# A nanobody against archaeal ArsC

The target is the protein ArsC from Archaea.

Target sequence: MKKRILFICTHNANRSQIAEGFVNNLYSDRYEAYSAGMQPTEINPISIEIMKEIGIDISKYKSKGIEDFLDKEFDYVVMLCDSSVGCPFFPGGKEYIHMNFEDPSVFKGNEEDIMTSYRKLRDEIGKWIKDTFIDSKK

Starting nanobody, numbered sequentially along the chain: QVQLQESGGGLVQPGGSLRLSCIASGRTDSIAVTGWFRQVPGKERTFVSGILLALDLTYYVNSVKGRFTISRDRAKNTVYLQMNSLKPEDTAVYYCAAKLYYSGQTYWGQGTQVTVSS

Co-folded model of the target and the binder:
């Protein structure tokens, strides 16, 4: 049986979508990933683009609220909470993991600076997932 | 470091309303989220509703959506649960819960009984 992972961030527009994309495209033999936000919006086109650059298509993903998942169970719930907001109550996790990645909506600069920052975030999330779920023998 | 005290429970007929209060004391500036759980004897506590205090962001389980409203009064360090259109299946002990910004530990109140019966 595949283990189920829910990634939660604030808007489900960037961080948690990127994480879902990594798991479902690289590690789907062991894991099934979902993502949600506390204040869902729309998936950010920049996140779609930077994931496409590495061969992962998340263009059909939807931004979803945590309320859609409150009646479901997961083996892992990963909280990508901003320190200024905190983490929500979320029932239905067997194990809870907390990791803080910067909300990319606050990135500043010209277009190239913003793209560089999104790529860096993408790569940090990808490495963290591998370290946490693959190399740690979960 | 945080203490929570619930009040406002009672006996009400189906279709009636109650407003629960949860007053926080101690390190109230460190509270990130306050929520309501409920428990029927012999069963585990179940989540009802939560509010993320920095954003005033509220969320609810489907069974209470549209009937219950969570809110807060920052000046009084109080979180409320307005319960409308109450049903017999809402009968439970209701617990206020809080988590701090930097901790996974949950702080609990002592509970307040809500009974919905004709």
């Amino acid at each position: 049986m595949k283990k189920r992972i829910l990634f939660i961030c604030t808007h489900n527009a960037n961080r948690s979508q990127i994480a879902e994309g990594f798991v479902n495209n690289l590690y789907s033999d062991r894991y099934e990933a979902y993502s949600a936000g506390m204040q869902p919006t729309e998936i950010n086109p920049i996140s779609i683009e930077i994931m496409k650059e590495i061969g992962i298509d998340i263009s059909k993903y939807k931004s979803k609220g945590i309320e859609d998942f409150l009646d479901k169970e997961f083996d892992y719930v990963v909280m990508l909470c901003d320190s200024s907001v905190g983490c929500p109550f979320f029932p239905g996790g067997k194990e809870y993991i907390h990791m803080n990645f910067e909300d990319p909506s606050v990135f500043k600069g010209n277009e190239e600076d913003i793209m560089t920052s999104y790529r860096k975030l993408r790569d940090e999330i990808g490495k963290w997932i591998k370290d946490t779920f693959i190399d740690s023998k979960k | 470091q945080v203490q929570l005290q619930e009040s406002g429970g009672g006996l009400v007929q189906p279709g009636g309303s109650l407003r629960l209060s949860c007053i926080a004391s101690g390190r109230t500036d460190s509270i990130a989220v306050t929520g309501w759980f409920r428990q029927v004897p012999g069963k585990e506590r179940t989540f009802v509703s939560g509010i993320l205090l920095a954003l005033d962001l509220t969320y609810y389980v489907n069974s209470v959506k549209g009937r219950f409203t969570i809110s807060r009064d920052r000046a009084k360090n109080t979180v409320y649960l307005q319960m409308n259109s109450l049903k017999p299946e809402d009968t439970a002990v209701y617990y206020c819960a809080a988590k701090l910004y930097y901790s996974g530990q949950t702080y609990w109140g002592q509970g307040t009984q809500v009974t919905v019966s004709s």

All structures here are computed rather than measured, as is every verdict on whether a change strengthens, weakens or maintains binding.

## CDR3 and CDR2 around the target's Pro88

The binder's Lys99, in CDR3, hydrogen bonds to the backbone of the target's Pro88 and rests against Phe89. What does Lys99Ile do?

Computed binding goes down sharply, and the starting design remains the parent sequence, the one on which the next step builds. The variant cannot be placed reliably on the target. Isoleucine is short, branched and uncharged, so it probably cannot follow lysine's path along this loop.

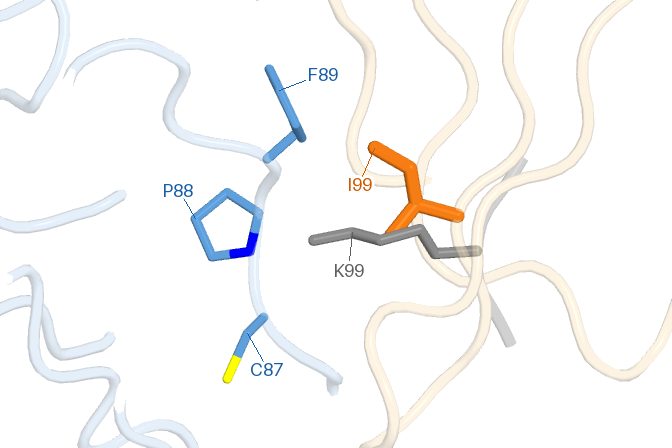
Lys99Ile beside the target's Cys87, Pro88 and Phe89, with the old side chain gray, the new one orange and target residues blue. Only one of the repeated predictions is pictured each time, with dashes for its possible hydrogen bonds; the text follows the consensus of the predictions, so the two can differ.

In CDR2, Leu52 lies against the target's Met38 and Pro88. How does Leu52Trp fare?

Computed binding goes down, so leucine stays. No dependable binding arrangement emerges. Tryptophan keeps the position hydrophobic, but its rigid double ring may be too large for the space.

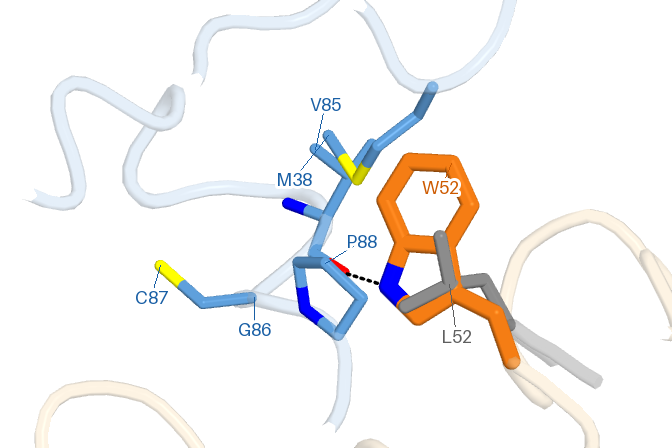
Leu52Trp with the target's Met38 and the stretch from Val85 to Pro88.

Tyr59 in CDR2 touches the target's Ile66, Glu67 and Pro88 and hydrogen bonds to the backbone of Phe89, while Tyr101 in CDR3 covers Val85 and Gly86. What follows from Tyr59Phe together with Tyr101Val?

The pair sends computed binding far down and is dropped. The modelled complex is too uncertain to yield contacts. Phenylalanine lacks the hydroxyl that bonds to the target's backbone, and valine offers less surface than tyrosine. Either loss could be responsible.

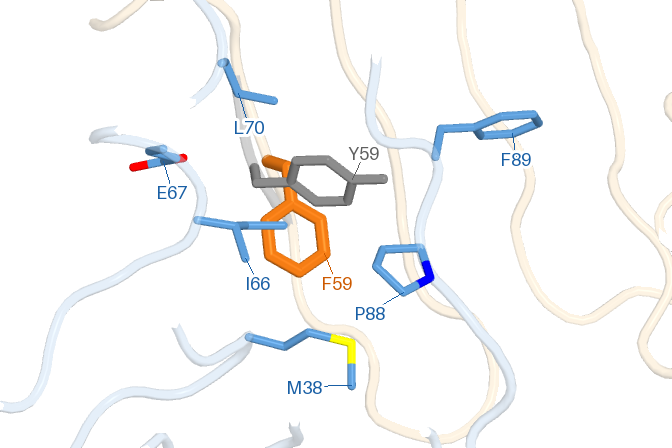
Tyr59Phe, overlaid on the parent complex, among the target's Ile66, Glu67, Pro88 and Phe89.

The binder's Leu52 and Tyr59 both touch the target's Pro88, with the leucine also reaching Met38 and the tyrosine Ile66, Glu67 and Phe89. What if Leu52Phe is combined with Tyr59Gly?

Computed binding again goes down steeply, and neither swap is kept. The nanobody has no trustworthy position on the target. Glycine removes the ring and hydroxyl at 59, while phenylalanine may crowd position 52, but their effects cannot be separated.

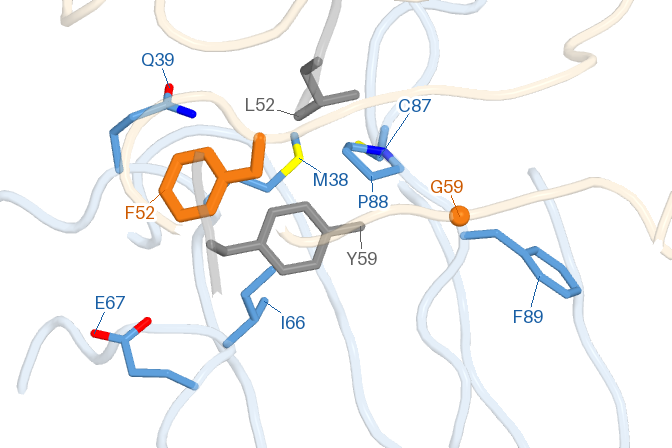
Leu52Phe and Tyr59Gly near the target's Met38, Ile66, Glu67, Pro88 and Phe89.

## CDR2 beside the target's Met38 and Gln39

The binder's Leu57 leans on the target's Met38 and Gln39. What is the effect of Leu57Val?

Computed binding goes up, and Val57 enters the parent sequence. The valine touches Gln39 but not Met38, and the binder's Tyr59 gains contact with the target's Leu70. A shorter side chain may let CDR2 settle more comfortably against the target.

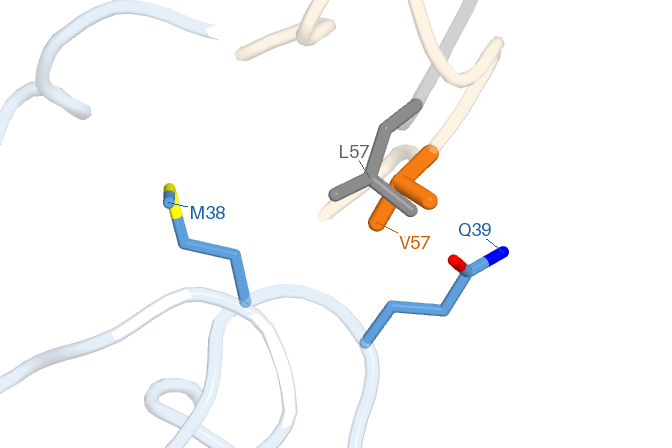
Leu57Val next to the target's Met38 and Gln39.

## The binder's contacts with Phe89 and Val85

With Val57 in place, the binder's Lys99 still bonds to the backbone of the target's Pro88 and lies on Phe89. How does Lys99Ile behave in this setting?

As before, computed binding goes down heavily, and lysine is retained. The complex again cannot be modelled with confidence. The repeat suggests a local need for a long, flexible or charged side chain, whichever of the two residues occupies position 57.

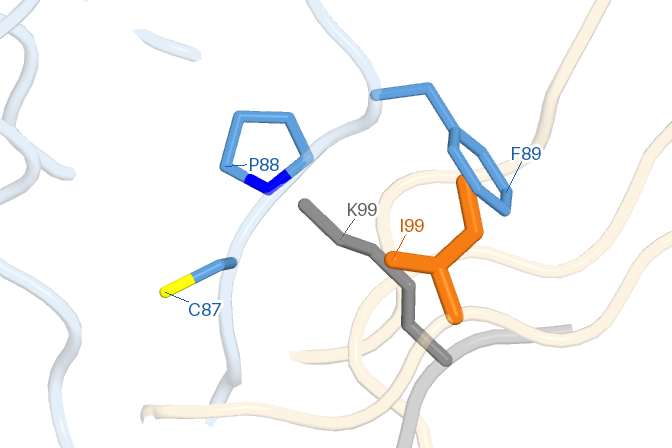
Lys99Ile on the parent's pose, with the target's Cys87, Pro88 and Phe89.

Val33, in CDR1, sits against the ring of the target's Phe89. What comes of Val33Ile?

Computed binding goes a long way down, and the swap is discarded. No convincing pose is found. Isoleucine adds just one carbon, which suggests that there is very little spare room here.

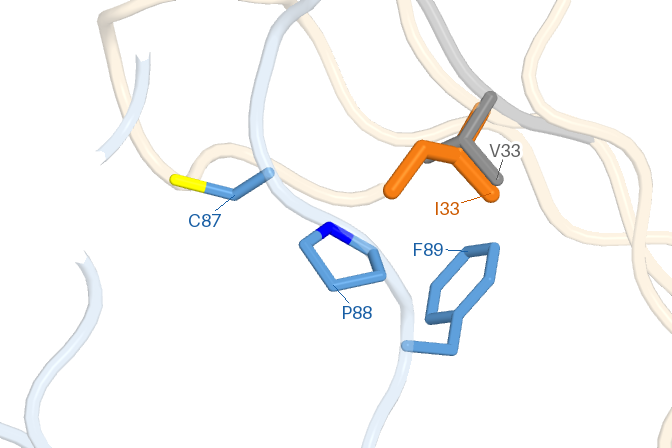
Val33Ile, superposed on the parent complex, by the target's Cys87, Pro88 and Phe89.

In the parent sequence, Leu55 of CDR2 reaches the target's Gln39 and Val85. What happens with Leu55Ala?

Computed binding goes down, and Leu55 stays. Alanine only grazes Gln39 and loses Val85. A methyl group is probably too short to cover the hydrophobic surface that leucine buries.

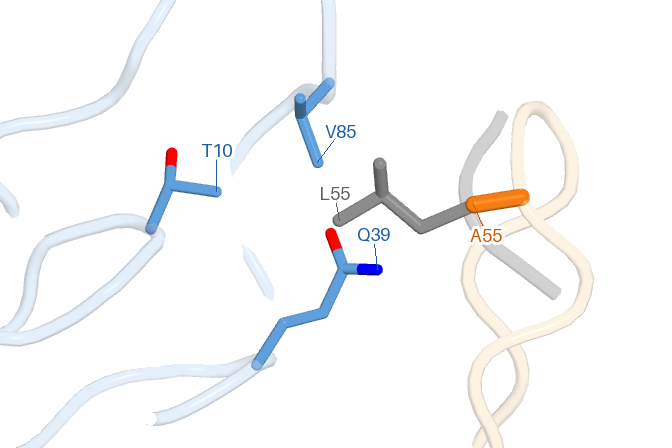
Leu55Ala with the target's Thr10, Gln39 and Val85.

The binder's Tyr59 now touches the target's Ile66, Glu67 and Leu70, and keeps its hydrogen bond to the Phe89 backbone. What does Tyr59Val bring on its own?

Computed binding goes down by a wide margin, leaving the parent sequence as it is. The variant's placement is unreliable. This step isolates position 59, and the likely explanation is that valine can neither span the gap between the target's helix and loop nor supply the hydrogen bond.

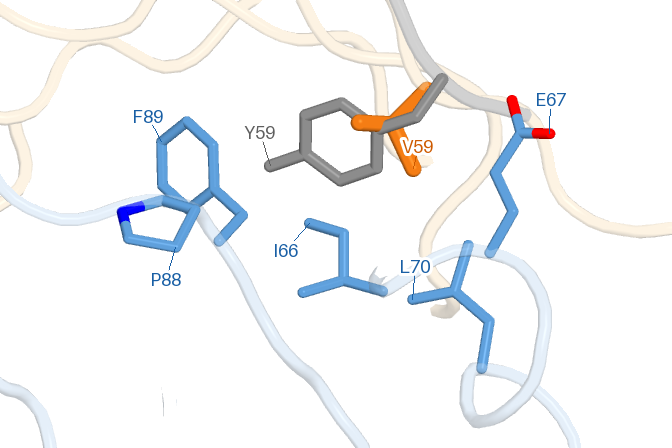
Tyr59Val, placed on the parent's pose, among the target's Ile66, Glu67, Leu70, Pro88 and Phe89.

## Along CDR3

The binder's Ser103 has no consistent contact with the target. Does Ser103Arg change anything?

Computed binding holds about level, and serine is kept. Arginine reaches His98 on a strand of the target, but a contact made by a flexible, probably exposed side chain appears to add little.

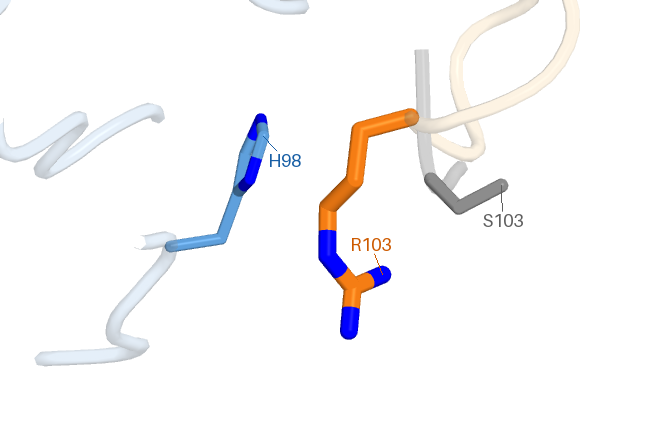
Ser103Arg and the target's His98.

The binder's Ala98 only brushes the target's Phe89, and its Tyr102 makes no lasting contact. What is the result of Ala98Gly with Tyr102Gly?

Computed binding goes up, and both glycines join the parent sequence. Gly98 still only brushes Phe89 and Gly102 stays clear of the target, so the contacts do not explain the gain. Glycine may let CDR3 adopt a more suitable shape, but neither swap can be credited alone.

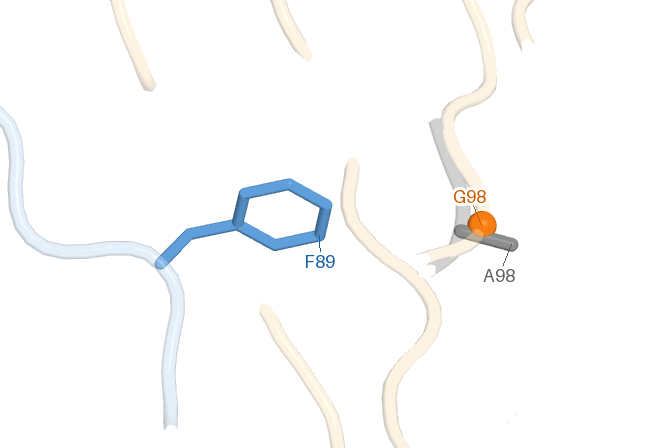
Ala98Gly near the target's Phe89.

## The target's loop from Cys87 to Phe89

The binder's Val33 and Lys99 both rest on the target's Phe89, and the lysine also bonds to the Pro88 backbone. How do Val33Met and Lys99Trp fare together?

Down goes computed binding, and by a lot, so both are rejected. No credible complex is predicted. Each swap adds bulk beside the same target residue, making crowding a plausible cause, though the loss of lysine's charge could also matter.

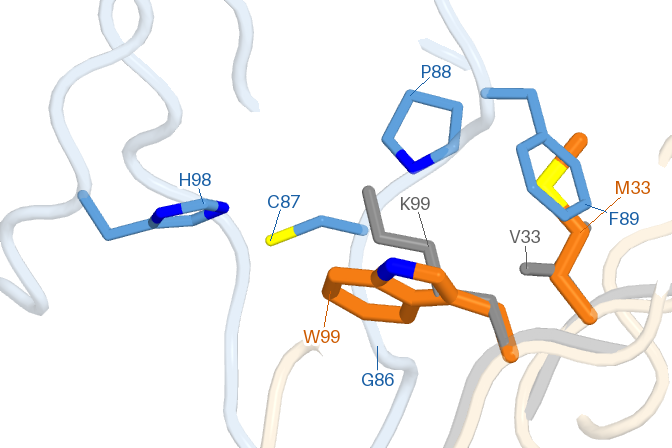
Val33Met and Lys99Trp, overlaid on the parent complex, with the target's Gly86 to Phe89 and His98.

The binder's Tyr59 now contacts the target's Met38, Ile66, Glu67 and Pro88 and bonds to the Phe89 backbone, while Gly98 lightly touches Phe89. What about Tyr59Arg plus Gly98Pro?

Computed binding goes down markedly, and the parent sequence stands. The model gives no firm pose. Arginine might seem a partner for Glu67, but it lacks tyrosine's ring and hydroxyl, and proline restricts the CDR3 backbone. Either swap could account for the loss.

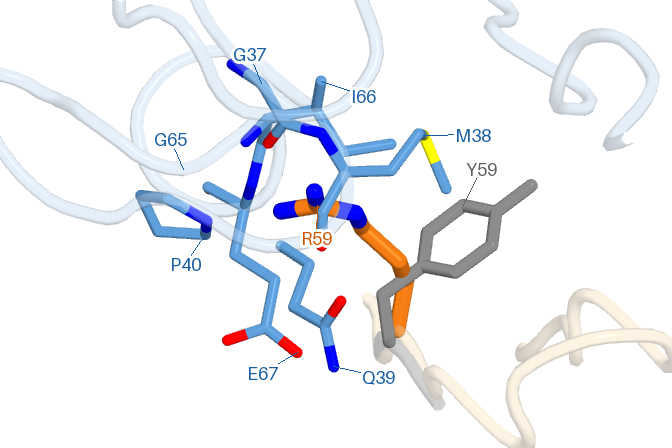
Tyr59Arg on the parent's pose, near the target's Met38, Gln39, Ile66 and Glu67.

The binder's Val33 makes a purely nonpolar contact with the target's Phe89. What does Val33Thr do?

Computed binding goes up, and Thr33 is carried forward. Threonine keeps the Phe89 contact, adds Pro88 and hydrogen bonds to the backbone of the target's Cys87. Meanwhile the binder's Lys99 trades its hydrogen bond to Pro88 for side-chain packing there. Threonine is about the size of valine, so it probably satisfies a backbone polar group without the crowding suspected for isoleucine and methionine.

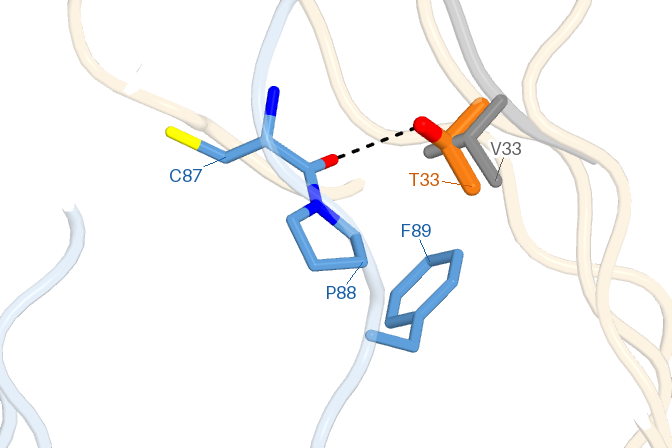
Val33Thr against the target's Cys87, Pro88 and Phe89.

## The CDRs facing His98, Phe89 and Val85

In this parent sequence, Ser103 of CDR3 just skims the target's His98. How does Ser103Thr compare?

Computed binding is essentially unchanged, and the swap is not adopted. Threonine has no regular contact with the target. As with arginine, the result suggests that this position contributes little.

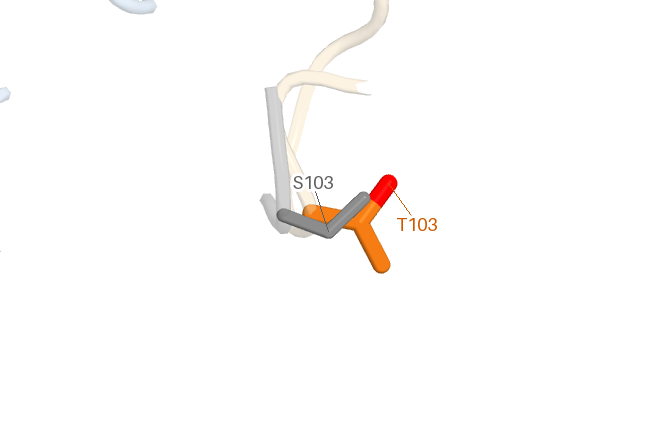
Ser103Thr, with no target residue near enough to be drawn.

Thr34 in CDR1 has only a glancing contact with the target's Phe89. What follows from Thr34Ile?

There is no real shift in computed binding, so Thr34 remains. Isoleucine touches Phe89 just as faintly. Unlike its neighbor at 33, this side chain probably points away from the target.

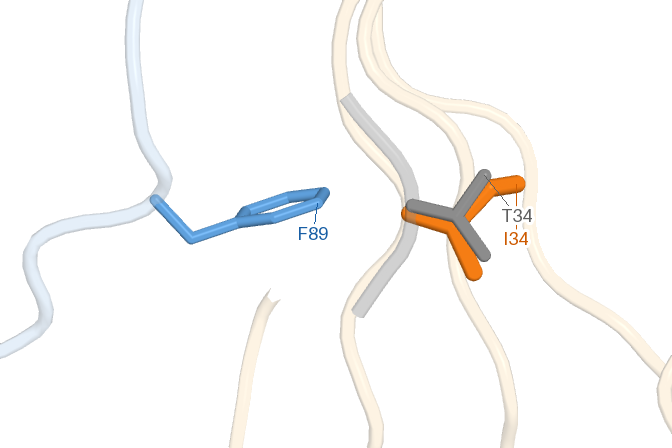
Thr34Ile near the target's Phe89.

Leu55 in CDR2 lies on the target's Val85, and Thr106 in CDR3 on Phe89. What happens when Leu55Val accompanies Thr106Phe?

Computed binding goes down substantially, and both swaps are left behind. The new residues touch the same partners as the old, while the binder's Lys99 reverts from packing on Pro88 to bonding with its backbone. These contacts hardly explain so large a loss. Valine may be too short, as alanine seemed to be, or phenylalanine may crowd Phe89.

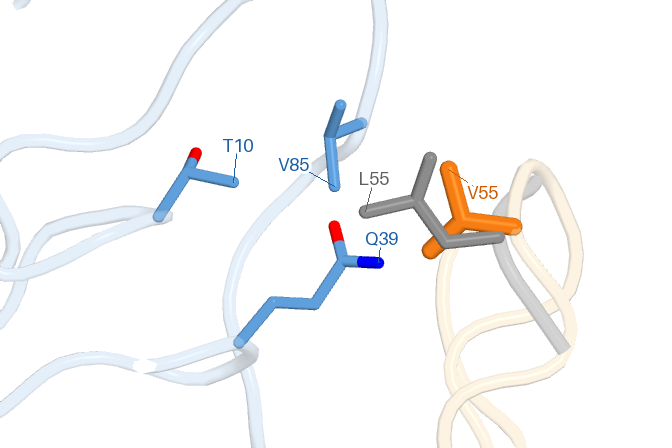
Leu55Val with the target's Thr10, Gln39 and Val85.

## What ArsC wants from a binder

The best design carries Val33Thr, Leu57Val, Ala98Gly and Tyr102Gly. Its computed binding is far above that of the starting nanobody, and its interface is predicted with confidence.

Final sequence: QVQLQESGGGLVQPGGSLRLSCIASGRTDSIATTGWFRQVPGKERTFVSGILLALDVTYYVNSVKGRFTISRDRAKNTVYLQMNSLKPEDTAVYYCAGKLYGSGQTYWGQGTQVTVSS

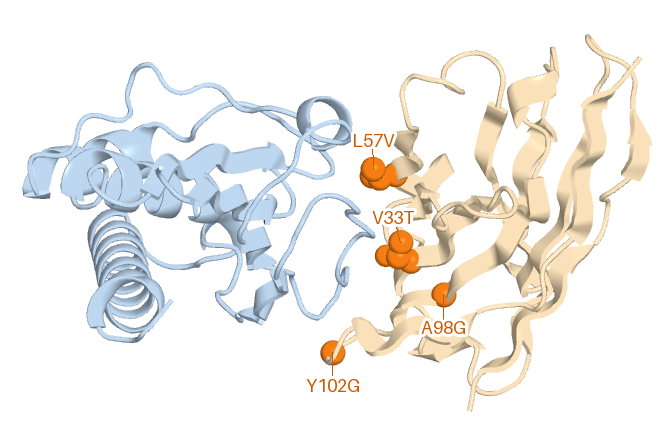
The whole final complex, with the target pale blue, the binder pale orange and side chains that differ from the start shown as orange spheres.

The predictions favor a close fit around the target's loop from Val85 to Phe89. The binder's Thr33, Phe37, Phe47, Ala97, Lys99 and Thr106 surround Phe89, and Tyr101 covers Val85 and Gly86. Position 33 does best with a small side chain that can hydrogen bond to the target's backbone, and position 99 with the long, flexible lysine.

In CDR2, the predictions favor tyrosine at 59, whose ring reaches the target's Ile66 and Glu67 while its hydroxyl bonds to the loop. They also favor leucines at 52 and 55 and the smaller valine at 57. The framework's Tyr60 backbone and Lys65 make polar contacts with the target's Glu67, though neither was varied. Glycines at binder positions 98 and 102 help as a pair, while the swaps tried at 34 and 103 make little difference.

The predictions argue against enlarging the binder's side chains at 33 or 52, shortening Leu55, or replacing Tyr59 or Lys99.